The starting design is a 72-residue minibinder set against the transcriptional regulatory protein WalR from Micromonospora.

Target sequence: MTLSQRPLDLPFTEFKLLVHLANRRGVPQSWQELLRTVWGTTDLLGGRDVVKSAIYRLRSRLASIPGGTNYLRTLRGVGYLMPDLPADQP

Starting design: MSFEEEIEEIAKTAKSKEDLQEKMAEFIKKFKKKASKKYGKGVLAAKAPTKDGVKVLLIINGVIRLYEVKPQ

The binder lays its first strand alongside a short target strand, with A45 and K47 hydrogen bonding through their backbones to target L8 and L10. Binder L44, A46, A48, L57, I59, I64 and L66 cover a largely hydrophobic surface that includes target F12, F15, L18, V19, A22, L62, Y71 and M82. From the binder's second helix, I28, K29 and K32 meet the target loop at Q5 and P7, while the following loop brings K41 to target Y71 and D88.

All structures and outcomes described here are computed, and none has been tested experimentally. Each design is compared with the template, meaning the best design up to that point.

In the starting binder, V43I is predicted to reduce binding sharply. V43, on the first strand, has a backbone hydrogen bond to target Y71, whereas the mutant cannot be placed on the target with confidence. The extra methyl group may be awkward to accommodate, although a backbone contact offers no direct explanation.

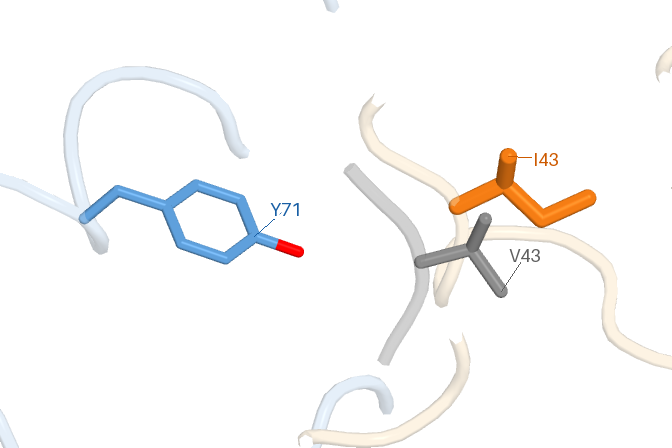
V43I near target Y71, with the old side chain in gray, the new one in orange and target residues in blue. These views use one predicted model apiece and draw its polar contacts as dashes; the text follows the consensus of the predictions, so the two can differ.

Introduced into the same binder, I28L is a predicted improvement for binding. Both side chains rest against target P7 from the second helix, so the contacts do not explain the gain. Leucine generally suits a helix better than isoleucine and may fit the proline ring more comfortably. This design becomes the template.

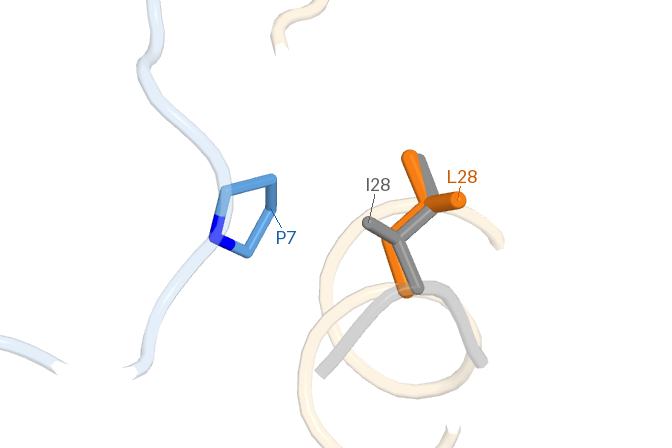
I28L beside target P7.

With K47P installed, the binder is predicted to be far inferior. K47 pairs its backbone with target L8 and L10, lies against P7 and forms a salt bridge with D9; the mutant has no reliable bound arrangement. Proline lacks both the positive charge and the backbone amide hydrogen, so it probably undermines the salt bridge and the strand pairing together.

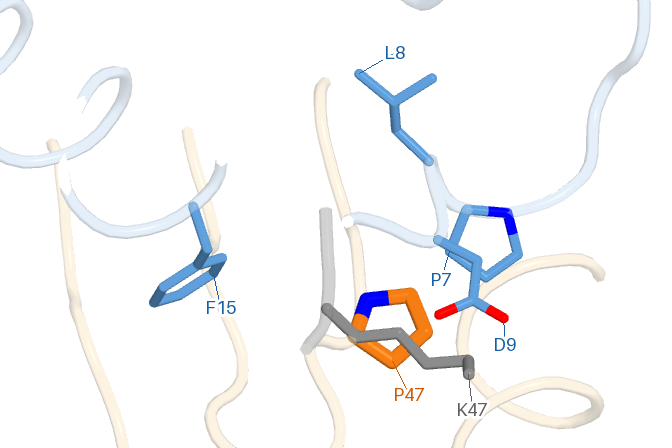
K47P laid onto the template's pose, with target P7, L8, D9 and F15.

V43I, now in the binder carrying L28, is expected to lower affinity for the target. Valine and isoleucine alike only graze target Y71 here, and binder K32 gains a hydrogen bond to the backbone of target R6. These contacts do not account for the loss, but isoleucine is disfavored in both backgrounds.

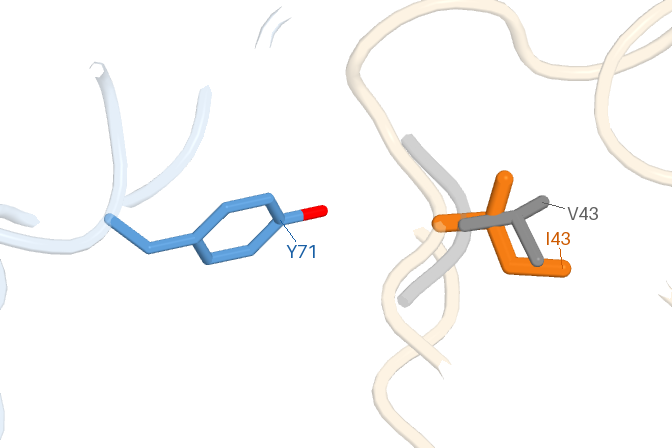
V43I next to target Y71.

In the template, S36E does not appreciably alter predicted binding. The serine, on the second helix, brushes target Q5, and the glutamate finds no lasting partner on the target. So marginal a contact appears to be dispensable, and S36 stays.

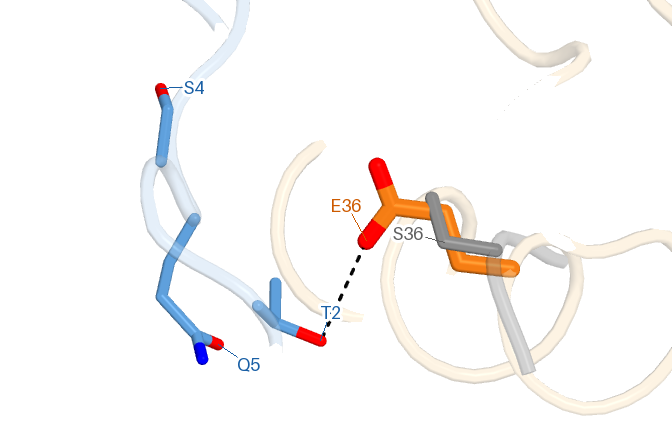
S36E with target T2, S4 and Q5.

Introduced into the template, K41N is an improvement for computed binding. The loop residue keeps its backbone hydrogen bond to target Y71, and the asparagine also settles against target P66 and G67, although binder K47 loses touch with P7. A short, neutral side chain may fit this target loop better than a long, flexible lysine. The template now carries L28 and N41.

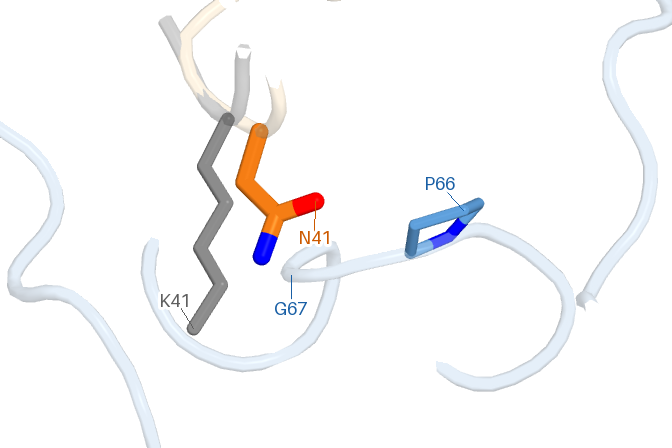
K41N beside target P66 and G67.

With K32V installed, the design is predicted to be a far superior binder. The lysine lies against target Q5 and hydrogen bonds to the backbone of R6. Valine gives up that bond but fits against Q5, R6 and P7 together. Elsewhere, binder S36, L44 and A46 pick up contacts with target Q5, L62 and L10, respectively, while K29 loses R6. A compact nonpolar side chain plausibly lets the helix sit more snugly on the target loop, with benefits that reach the neighboring strand. V32 joins L28 and N41 in the template.

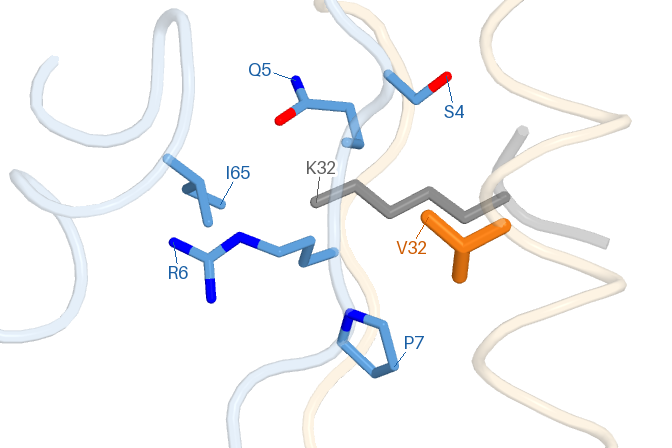
K32V with target S4, Q5, R6, P7 and I65.

G42S is expected to leave affinity for the target essentially intact. The loop glycine skims target Y71, and serine adds only a faint contact with D88, while binder N41 loses its backbone hydrogen bond to Y71. The loop seems to tolerate a small side chain without profiting from it, and G42 is retained.

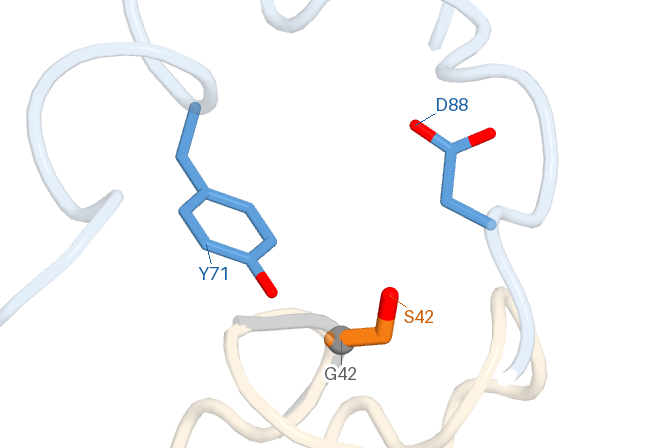
G42S near target Y71 and D88.

In this binder, A46T greatly reduces predicted binding. A46 sits between the binder residues that pair with the target strand, with its methyl group against target L10 and F15. No dependable complex emerges with threonine. Its branched side chain probably needs more room than is available, and it brings a hydroxyl into nonpolar surroundings.

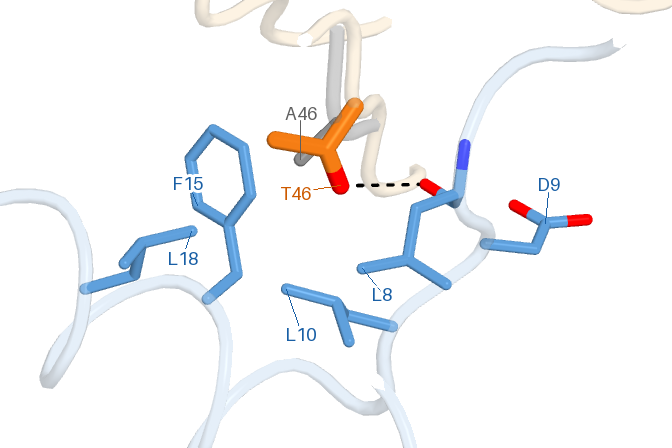
A46T among target L8, D9, L10, F15 and L18.

Introduced into the template, N61I is a neutral change for predicted binding. The asparagine, in a binder loop, rests on target D88 and hydrogen bonds to its backbone, whereas isoleucine only just reaches P86. That the bond can be lost so cheaply suggests that this stretch near the target's C-terminus contributes little. The template keeps N61.

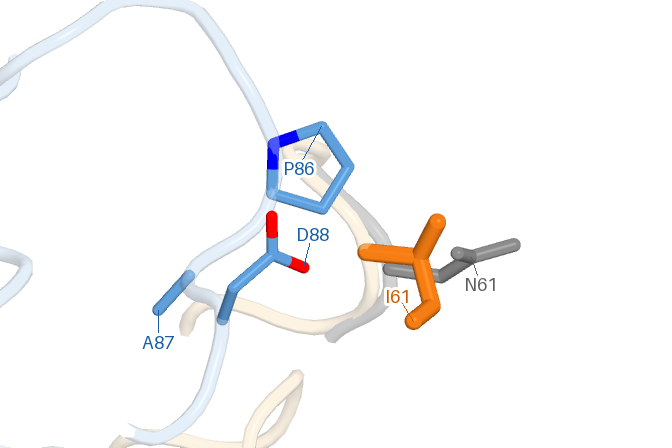
N61I with target P86, A87 and D88.

With A48I installed, the modelled binder is much weaker. Both alanine and isoleucine contact target F12 and F15 from the first strand, and binder L44 even gains a contact with target L18. The contacts alone therefore leave the loss unexplained. One possibility is that alanine already fills the space beside these aromatic rings, so that added bulk strains the fit.

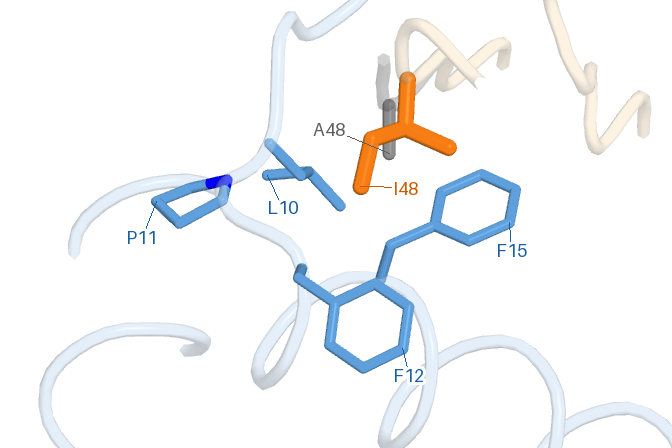
A48I with target L10, P11, F12 and F15.

L44F is expected to lower affinity for the target substantially. The leucine reaches from the first strand to target L8, L62 and Y71. Phenylalanine keeps these partners and adds L18 and I65, and binder L57 gains target A22, but N41 loses target P66 and A46 loses target L10. The rigid ring may be too large for this hydrophobic recess, touching more of it while displacing neighboring parts of the binder.

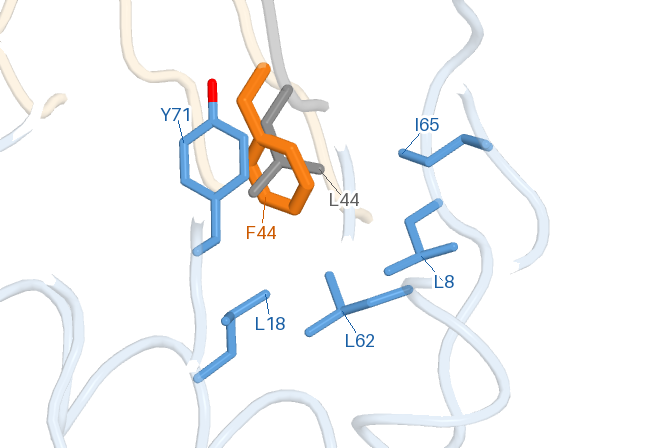
L44F among target L8, L18, L62, I65 and Y71.

In the template, P49M makes little difference to predicted binding. The proline, further along the first strand, has only glancing contact with target L10 and F12, and methionine merely grazes F12. Binder T50 gains a contact with F12 as I64 loses one with target R25. Position 49 appears to lie at the rim of the interface, and the proline stays.

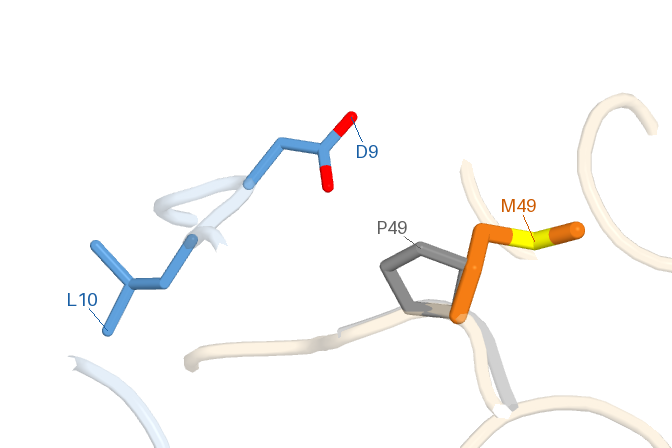
P49M near target D9 and L10.

Introduced into this binder, V43A is predicted to be neutral for binding. In the current template, V43 makes a backbone hydrogen bond to target Q5; alanine only brushes Q5 and Y71, and binder L44 and A46 lose their contacts with target L62 and L10. Taken with the isoleucine designs, this suggests that position 43 tolerates trimming better than enlargement, though the backgrounds differ. Valine is kept.

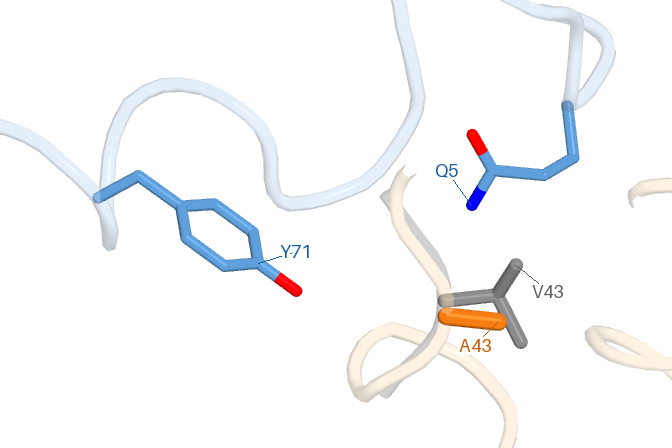
V43A with target Q5 and Y71.

With P49F installed, the design is predicted to be an equivalent binder. The light contact of proline with target L10 and F12 disappears, and phenylalanine establishes nothing steady in its place. As with methionine, extra hydrophobic surface seems to find little to cover here, and the mutation is not carried forward.

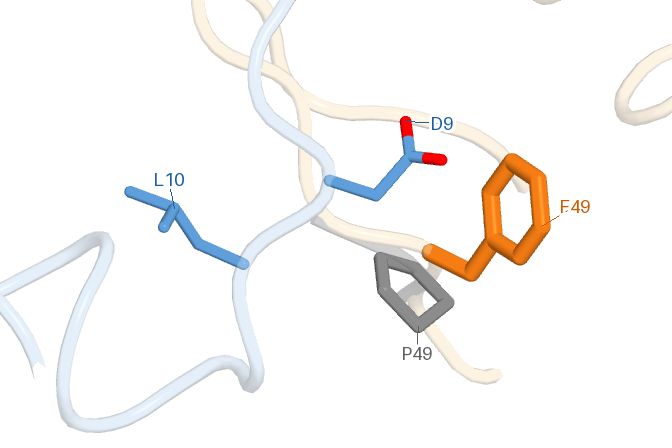
P49F near target D9 and L10.

A45P is expected to lower affinity for the target markedly. Like alanine, proline lies against target P7 and keeps a backbone hydrogen bond with L8, presumably through its carbonyl. The changes are elsewhere: binder V32, A46 and I64 lose target P7, L10 and R25, respectively, while L44 gains target L18 and K47 gains P7. The ring's constraint on the backbone may distort the paired strand and shift how the binder sits.

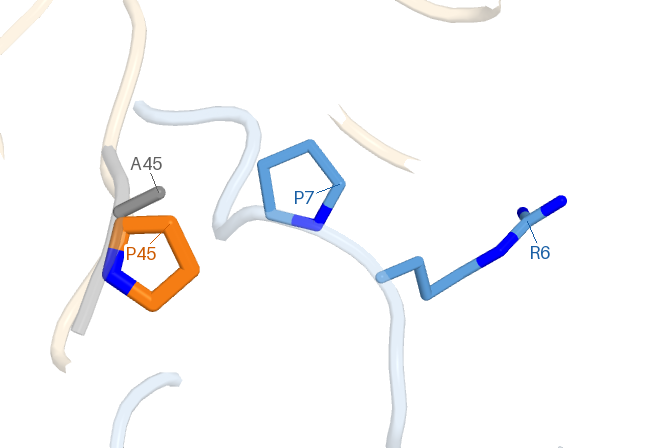
A45P beside target R6 and P7.

In this binder, P49S does not noticeably alter computed binding. Where proline skims target L10 and F12, serine skims only F12, which binder T50 now also contacts. A small polar residue thus fares much like the large nonpolar ones, consistent with a peripheral position, and the template is unchanged.

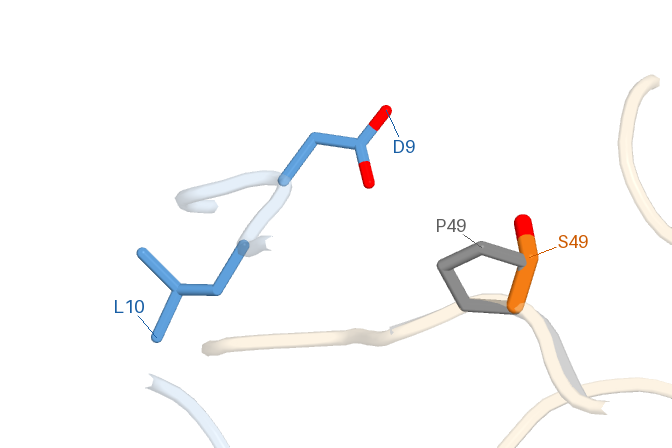
P49S near target D9 and L10.

Introduced into the template, A46L is a major setback for predicted binding. Alanine fits against target L10 and F15, but the leucine variant yields no trustworthy placement on the target. Because leucine is nonpolar and fares as poorly as threonine, size is the likelier problem with both.

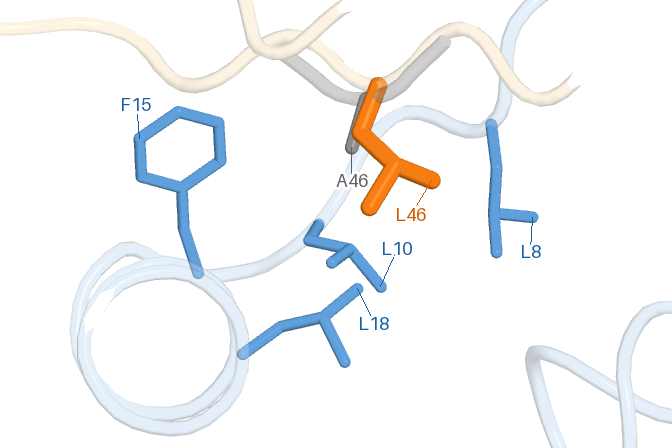
A46L among target L8, L10, F15 and L18.

The best design overall combines I28L, K41N and K32V. It is predicted to bind far better than the starting design, and its interface is modelled with confidence.

Final design: MSFEEEIEEIAKTAKSKEDLQEKMAEFLKKFVKKASKKYGNGVLAAKAPTKDGVKVLLIINGVIRLYEVKPQ

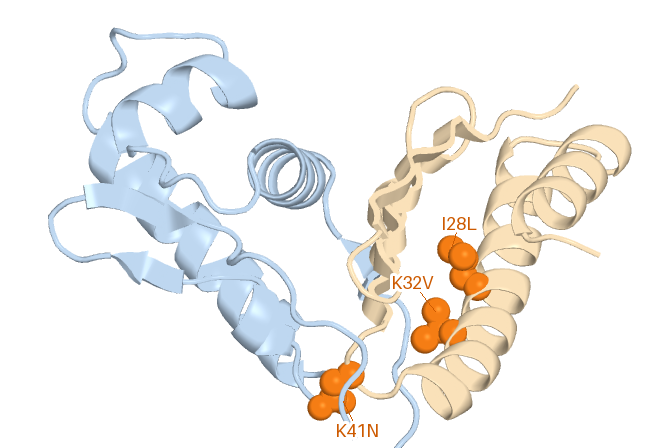
The final complex, with the target in pale blue, the binder in pale orange and the side chains that differ from the start as orange spheres.

Against this target, the predictions favor a binder whose strand pairs closely with target L8 to L10. Binder positions 45 and 47 carry that pairing and should avoid proline, with lysine at 47 also complementing target D9. Positions 46 and 48 are best left as alanine against target L10, F12 and F15, and position 44 prefers leucine to phenylalanine in the recess formed by target L8, L62 and Y71. Binder L57, I59, I64 and L66 complete the hydrophobic cover over target F15, L18, V19, A22, Y71 and M82, although their preferences are untested.

The predicted gains lie around this core, at the target's loops: valine at 32 against Q5 to P7, leucine at 28 on P7, and asparagine at 41 beside P66 and G67. Positions 36, 42, 49 and 61 accept the substitutions tried without benefit, and position 43 takes valine or alanine but disfavors isoleucine. Overall, the predictions favor compact, uncharged side chains where the binder meets these loops, and disfavor added bulk along the paired strand, even when it brings more contacts.